# Mutating a nanobody against the flagellar export chaperone FliS

Target, FliS from Nitrospirota: MQEQELSSPDVNELNRIKTILMLYEGASNFTKIARKKMEVGDSIGRSHYIGKTSAIIRELSNSLTMDGGDISRNLRNLYDFVHGCLHKAETQNDTKALDEAEKVIEILRSAWKELSSKN

Starting nanobody: QVQLQESGGGLVQAGGSLRLSCAASGRTSSLKVMGWFRQAPGKEREFVAAVMLEFGLTYYADSVKGRFTISRDNAKNTVFLQMNSLKPEDTAVYYCAGMDKYSAISTLGSYDYWGKGTQVTVSS

Predicted complex (target, then binder):
């Protein structure tokens, strides 16, 4: 029954979180498409959709607003892990690496989704 | 700098359809998002829909979800708004907008570039 205190600044932050969620959902969908391309031996499709996934993760990583801090450092480490996995999936056709990248992307998406529903 | 030009507005009966276009020109390689806002007489300009140009990811205001579809043609730096099942409350000037970054996509203040607007009138 707790009163929410949404205002113009709070609405702007919620809208930013929604934009971040849109990016994560896109990344998750692109990894699923990339997996299908890998299953049928479509190396051009593999590169294309892993590339789209990597570009999204790079945009999310570049949006860091703080130097240092445990939360920002941990988030950067997770993005670096995802980039490494996507690189292996692309260059080595490594479906297990793609699976690991997808898992981390989903964990991050879920964390941001919880933030958008918090009141 | 980027210039945005809307077209496709007009008069339509309730239940009808219209397709809006927005062509971007100038320094378009920096554009990340294009979208549509609308402003009815006496009301605040409000978000309608947007697309992330590189990724094709779309976002819609709740009031138009299921009725409106935003799409893009990156080769021509153009976005489209297909408006179906139009209602009198959709009557507004529709503005094309663009931004060079991924910021709050449904927030008016995030957008750097604006078109002059095109009138859409839905009669009952």
């Amino acid at each position: 029954m707790q009163e929410q205190e949404l205002s113009s600044p709070d609405v702007n932050e919620l809208n930013r979180i929604k934009t971040i969620l849109m990016l994560y959902e896109g990344a998750s969908n692109f990894t699923k498409i990339a997996r299908k391309k890998m299953e049928v031996g479509d190396s051009i499709g593999r590169s294309h959709y892993i590339g789209k996934t990597s570009a999204i993760i790079r945009e999310l990583s570049n949006s860091l607003t703080m130097d240092g801090g445990d939360i920002s450092r941990n988030l950067r480490n997770l993005y670096d892990f995802v980039h490494g996995c996507l690189h292996k999936a692309e260059t080595q056709n490594d479906t297990k690496a793609l699976d690991e990248a997808e898992k981390v992307i989903e964990i991050l998406r879920s964390a941001w989704k919880e933030l958008s529903s918090k009141n | 700098q980027v210039q945005l030009q809307e077209s496709g507005g007009g008069l339509v009966q309730a239940g009808g359809s219209l397709r809006l276009s927005c062509a971007a020109s100038g320094r378009t390689s920096s554009l990340k998002v294009m979208g549509w806002f609308r402003q009815a007489p006496g009301k605040e300009r409000e978000f309608v829909a947007a697309v992330m140009l590189e990724f094709g990811l779309t976002y819609y205001a709740d009031s138009v979800k299921g009725r409106f579809t935003i799409s893009r043609d990156n080769a021509k730096n153009t976005v489209f708004l297909q408006m179906n099942s139009l209602k009198p409350e959709d009557t507004a000037v529709y503005y094309c907008a663009g931004m060079d970054k991924y910021s709050a996509i449904s927030t008016l203040g995030s957008y750097d570039y604006w078109g002059k607007g095109t009138q859409v009138t839905v009669s009952s």

The site is helical. In the nanobody's CDR2, Met52, Phe55, Leu57 and Tyr59 cover a largely nonpolar patch formed by target Met22, Leu23, Gly26, Ala55 and Ile56. CDR3 makes hydrogen bonds to target Asn15 and Thr19, and Lys32 of CDR1 forms a salt bridge with target Glu59.

Numbering is sequential along each chain, and all mutations are in the nanobody. Every structure, and every gain, loss or neutral effect, is a computational estimate rather than a measurement.

## Step 1: Phe55His, Ala104Ser and Thr107Asn

Predicted binding is much weaker than for the starting design. Originally, Phe55 lies against target Leu23, Ala55 and Ile56, Ala104 meets target Asn15 and Arg16, and Thr107 hydrogen-bonds to that asparagine. The variant cannot be placed reliably. A polar histidine may suit the nonpolar patch poorly, but the three effects cannot be separated.

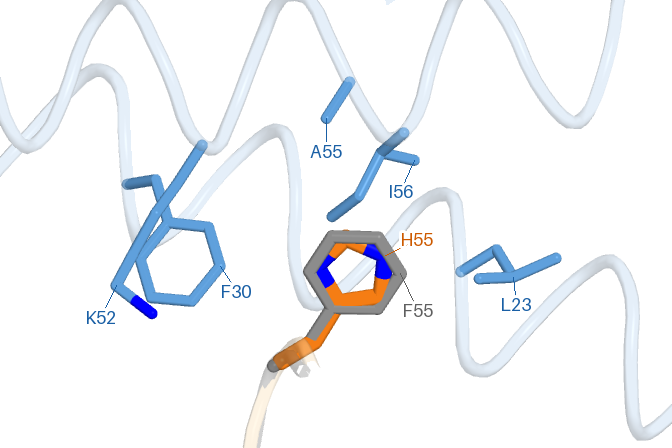
Phe55His overlaid on the earlier pose, with the old side chain gray, the new one orange, and target residues including Leu23, Ala55 and Ile56 blue. In every panel, a dashed line is a polar contact in that particular model; the text goes by what most predictions agree on, which may be fewer bonds.

## Step 2: Glu54Lys

This mutation is predicted to be very damaging. Glu54 has a backbone hydrogen bond with target Lys52, while the variant has no dependable binding geometry. Charge reversal near a lysine could be unfavorable, but the contacts do not establish a cause.

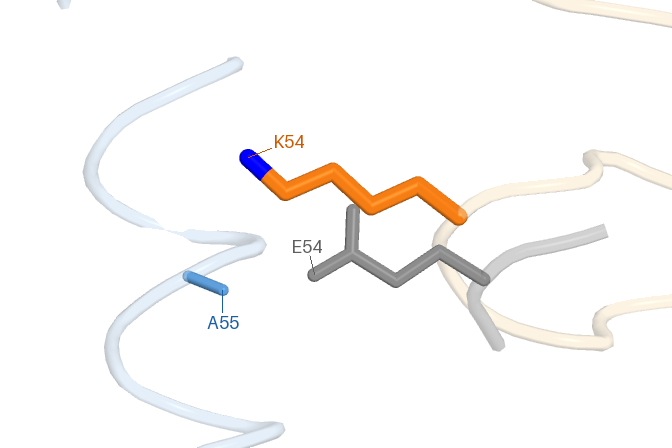
Glu54Lys beside target Ala55.

## Step 3: Thr107Ser and Leu108Glu

The pair is predicted to impair binding, so the starting design stays. Thr107 hydrogen-bonds to target Asn15, and Leu108 has no consistent partner. Serine keeps the hydroxyl group, but the variant's placement is too uncertain to tell whether the bond survives.

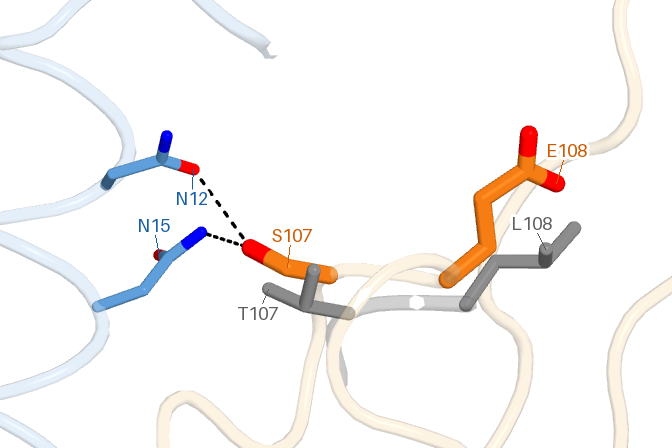
Thr107Ser and Leu108Glu with target Asn12 and Asn15.

## Step 4: Leu108Glu

Predicted binding is stronger, and this becomes the best design so far. Neither leucine nor glutamate touches the target consistently. Nanobody Arg72 is no longer close to target Lys52, which may ease repulsion indirectly. The comparison also suggests that Thr107Ser is the liability in step 3, at least in that background.

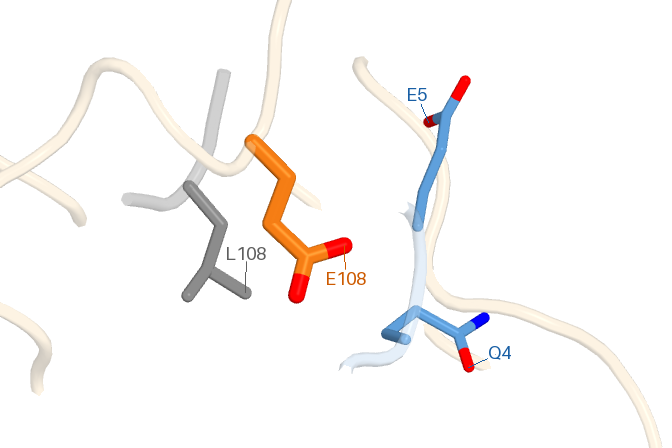
Leu108Glu with target Gln4 and Glu5.

## Step 5: Glu54Arg, Tyr59Gln and Ser103Tyr

Together these are predicted to improve binding, and all three are carried forward. Gln59 rests on target Met22, as the tyrosine does. Arg54 trades the backbone hydrogen bond with target Lys52 for glancing contact with target Gly51, Lys52 and Ala55. Tyr103 likewise loses a backbone bond to target Thr19, only brushing it and target Arg16.

These contacts do not explain the gain. Since arginine is accepted at 54, positive charge alone is unlikely to account for step 2.

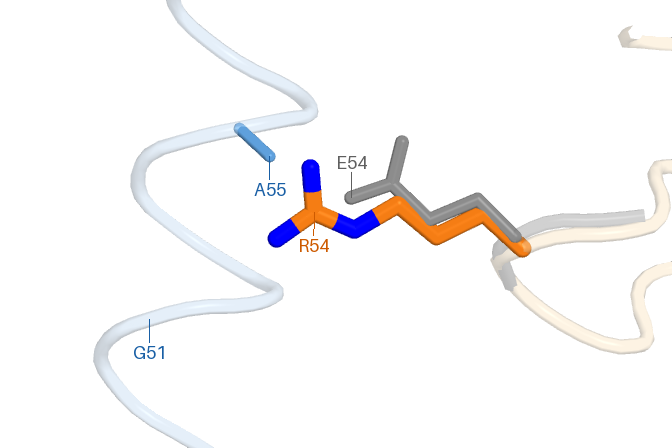
Glu54Arg near target Gly51 and Ala55.

## Step 6: Lys32Tyr, Phe55Leu and Thr107Arg

This combination is predicted to impair binding severely, and no reliable complex emerges. Tyrosine cannot keep the salt bridge to target Glu59. Leucine offers less surface than the ring covering target Leu23, Phe30, Ala55 and Ile56, and bulky arginine replaces a small hydrogen-bonding partner of target Asn15. Any of these could contribute.

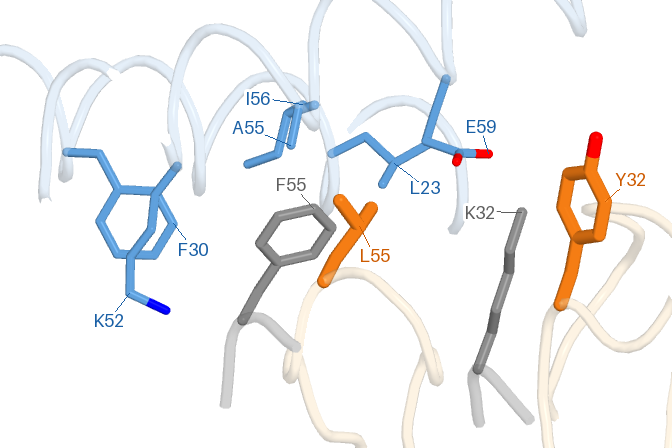
Phe55Leu and Lys32Tyr with target residues including Leu23, Phe30, Ile56 and Glu59.

## Step 7: Arg54Lys, Tyr102Phe and Ala104Pro

Predicted binding is far weaker than for the best design so far. Beforehand, Arg54 grazes the target, Tyr102 lies against target Glu59, and Ala104 against target Asn15. The new contacts are uncertain. Lysine at 54 is suspect after step 2, though the lost hydroxyl or proline's constrained backbone may also matter.

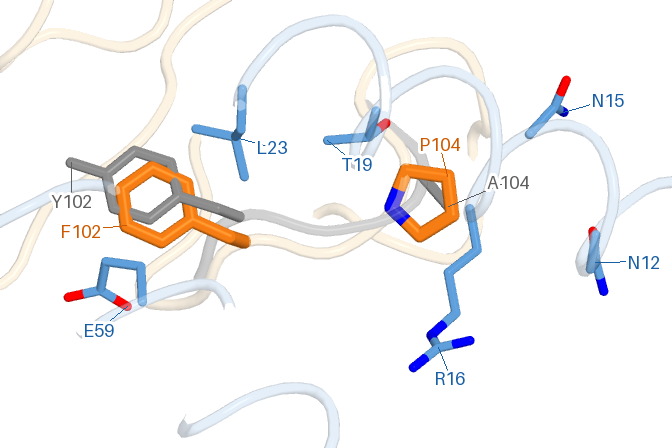
Ala104Pro and Tyr102Phe overlaid on the earlier pose, with target residues including Asn15, Arg16 and Glu59.

## Step 8: Tyr102Met and Thr107Ser

The pair is predicted to be advantageous, and both join the best design so far. Flexible Met102 keeps the contact with target Glu59. Ser107 hydrogen-bonds to target Asn12 as well as Asn15, and nanobody Arg54 now settles against target Ala55. The extra bond may help, but given step 3, the value of serine seems to depend on its surroundings.

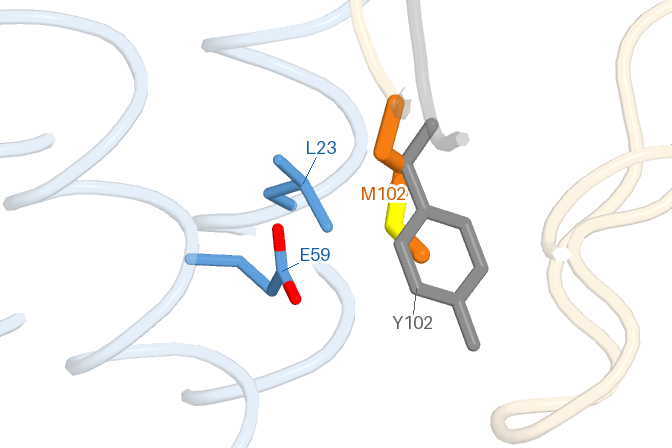
Tyr102Met with target Leu23 and Glu59.

## Step 9: Ser106Leu

This mutation is predicted to be tolerated, with little change in binding, and is not kept. A hydrogen bond to target Asn15 gives way to packing against the same residue, so the two interactions may be of similar value here.

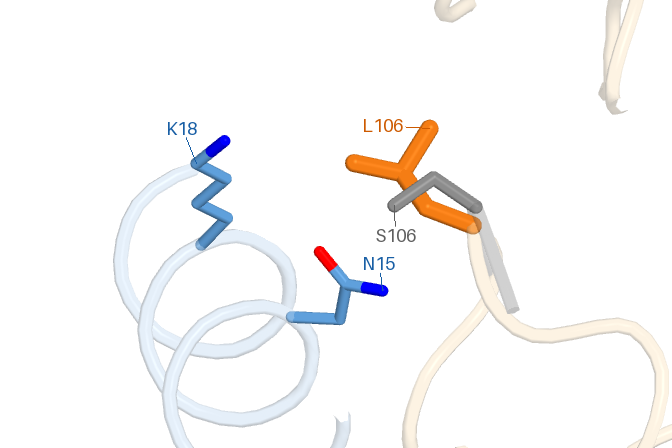
Ser106Leu beside target Asn15 and Lys18.

## Step 10: Met102Tyr and Ser110Asp

With these two, predicted binding is much weaker. Tyr102 retains contact with target Glu59 and adds target Leu23, but nanobody Arg54 loses its packing against target Ala55. Position 110 has no stable target contact in either form. Tyrosine may pair poorly with Ser107, as in step 3, or the added charge may be costly.

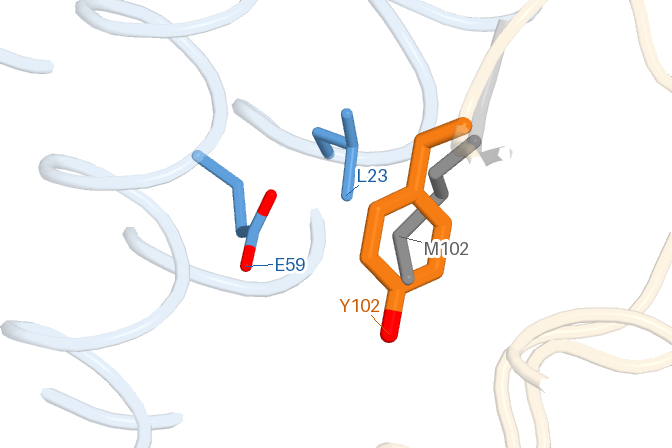
Met102Tyr with target Leu23 and Glu59.

## Step 11: Lys101Asn and Ser106Leu

The combination is predicted to be highly damaging. Leu106 replaces the hydrogen bond with packing against target Asn15 and Lys18, while neither residue at 101 holds a target contact. Elsewhere, Arg54 loses its packing against target Ala55, and Phe55 against target Phe30. Because Ser106Leu alone is neutral, Lys101Asn or the pairing is implicated, perhaps through loop shape.

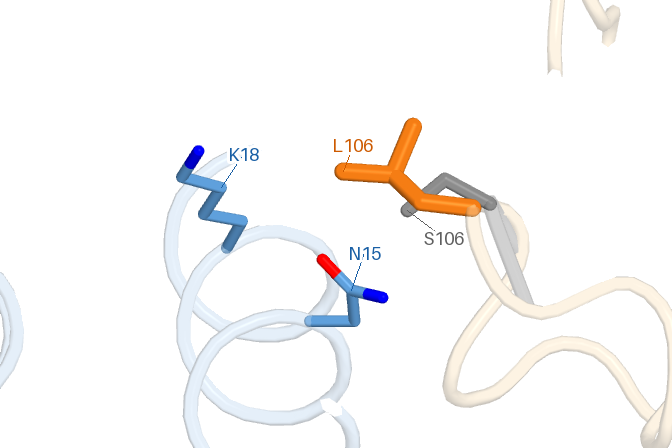
Ser106Leu with target Asn15 and Lys18.

## Step 12: Leu57Tyr and Met102Val

These mutations are predicted to impair binding greatly. Tyr57 keeps target Met22 and Gly26 but exchanges target Leu23 for Phe30. Val102 only skims target Thr19, Leu23, Glu59 and Ser63, whereas methionine packs against the glutamate. Valine may be too short or tyrosine too bulky, but neither is tested alone.

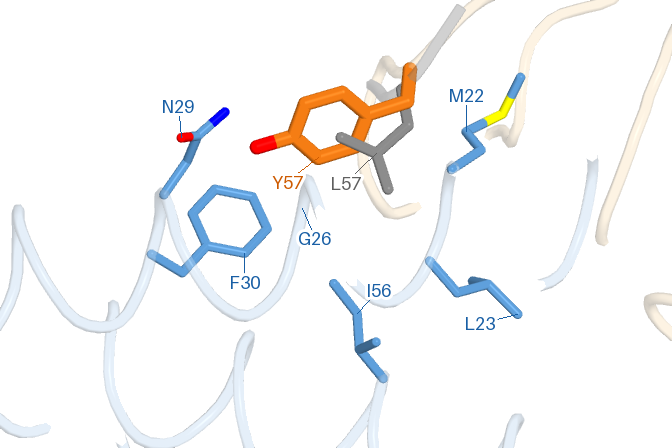
Leu57Tyr among target residues including Met22, Leu23, Gly26 and Phe30.

## Step 13: Ala104Pro

Predicted binding is far weaker after this single mutation. Alanine touches target Asn15 and Arg16, whereas proline keeps only the asparagine, and nanobody Phe55 loses target Phe30. Proline restricts the backbone and removes its amide hydrogen, which may distort CDR3 and shift the wider interface. It could contribute to step 7 as well.

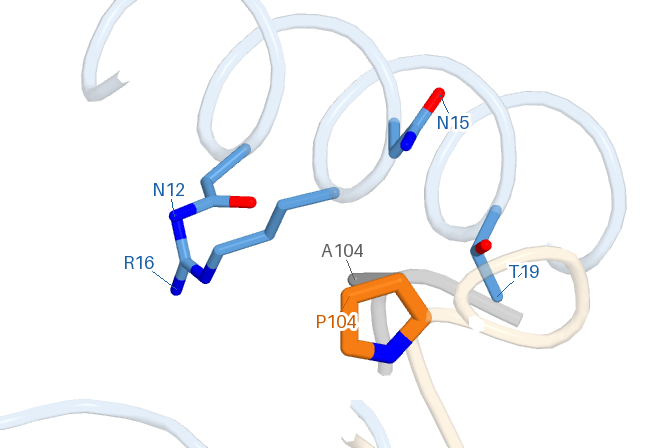
Ala104Pro with target Asn12, Asn15, Arg16 and Thr19.

## Step 14: Ile105His and Glu108His

The two histidines are predicted to be very damaging, and the variant has no trustworthy placement. Ile105 provides a backbone hydrogen bond to target Thr19 and nonpolar contact with target Met22, which a polar ring may disturb. Glu108 lacks a regular partner, but replacing it may forfeit the gain of step 4.

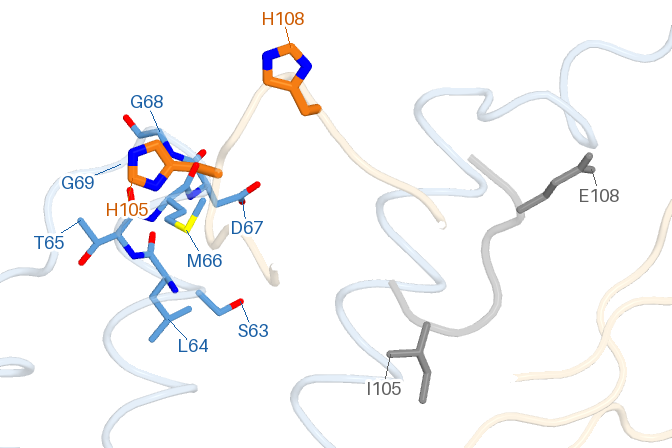
Ile105His and Glu108His overlaid on the earlier pose, with target Ser63 through Gly69.

## Step 15: Gln59Trp

Tryptophan is predicted to impair binding sharply. Gln59 lies against target Met22, and the variant's contacts cannot be assigned with confidence. Both tyrosine and glutamine fit here, so the larger indole may exceed the available room.

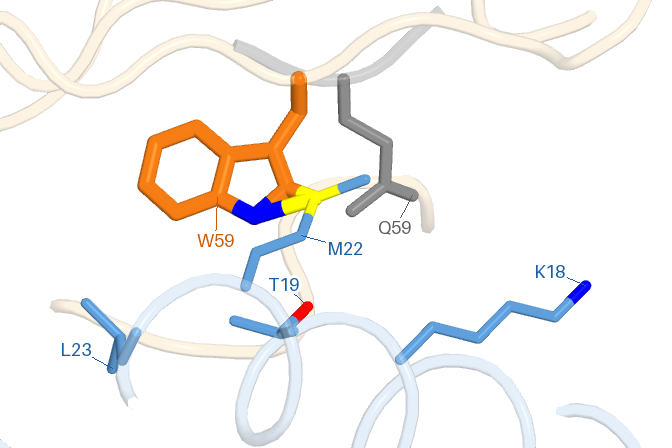
Gln59Trp with target Lys18, Thr19, Met22 and Leu23.

## The final design

The best design overall comes from step 8: QVQLQESGGGLVQAGGSLRLSCAASGRTSSLKVMGWFRQAPGKEREFVAAVMLRFGLTQYADSVKGRFTISRDNAKNTVFLQMNSLKPEDTAVYYCAGMDKMYAISSEGSYDYWGKGTQVTVSS

It carries Glu54Arg, Tyr59Gln, Tyr102Met, Ser103Tyr, Thr107Ser and Leu108Glu. Its predicted binding is much stronger than at the start, and its interface is modelled with confidence. Tyr103 now rests against target Arg16. Two like-charge pairs are present, Arg54 near target Arg58 and Arg72 once more near target Lys52, so the relief seen in step 4 does not persist.

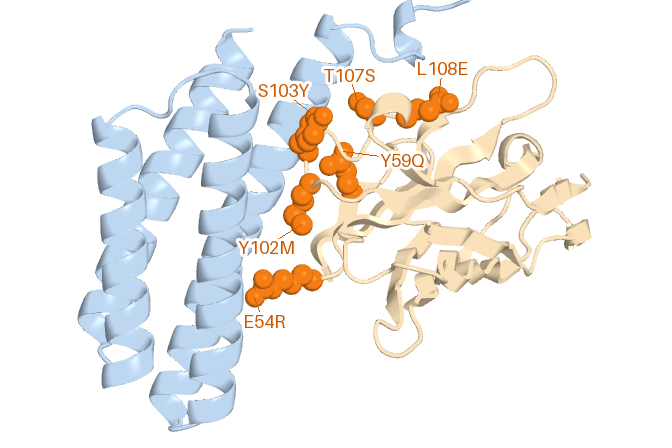
The final complex, with the target pale blue, the nanobody pale orange and the side chains that differ from the start as orange spheres.

## What this target wants from a binder

The predictions favor nonpolar cover for the patch around target Met22 and Leu23, supplied by Met52, aromatic Phe55, Leu57 and Ile105. Around it, they favor keeping positive Lys32 and flexible Met102 at target Glu59, small Ala104 at target Asn15 and Arg16, and a hydroxyl at 107 for the nearby target asparagines. Position 106 accepts serine or leucine, and glutamate is preferred to leucine at 108 despite having no lasting contact.

The clearest things to avoid are lysine at 54, tryptophan at 59 and proline at 104, each predicted to be very damaging alone. Asparagine at 101 is also suspect. The preferences at 32, 52, 55, 57, 102, 103, 105 and 107 are less certain, because they rest on modelled contacts or on mutations made in groups.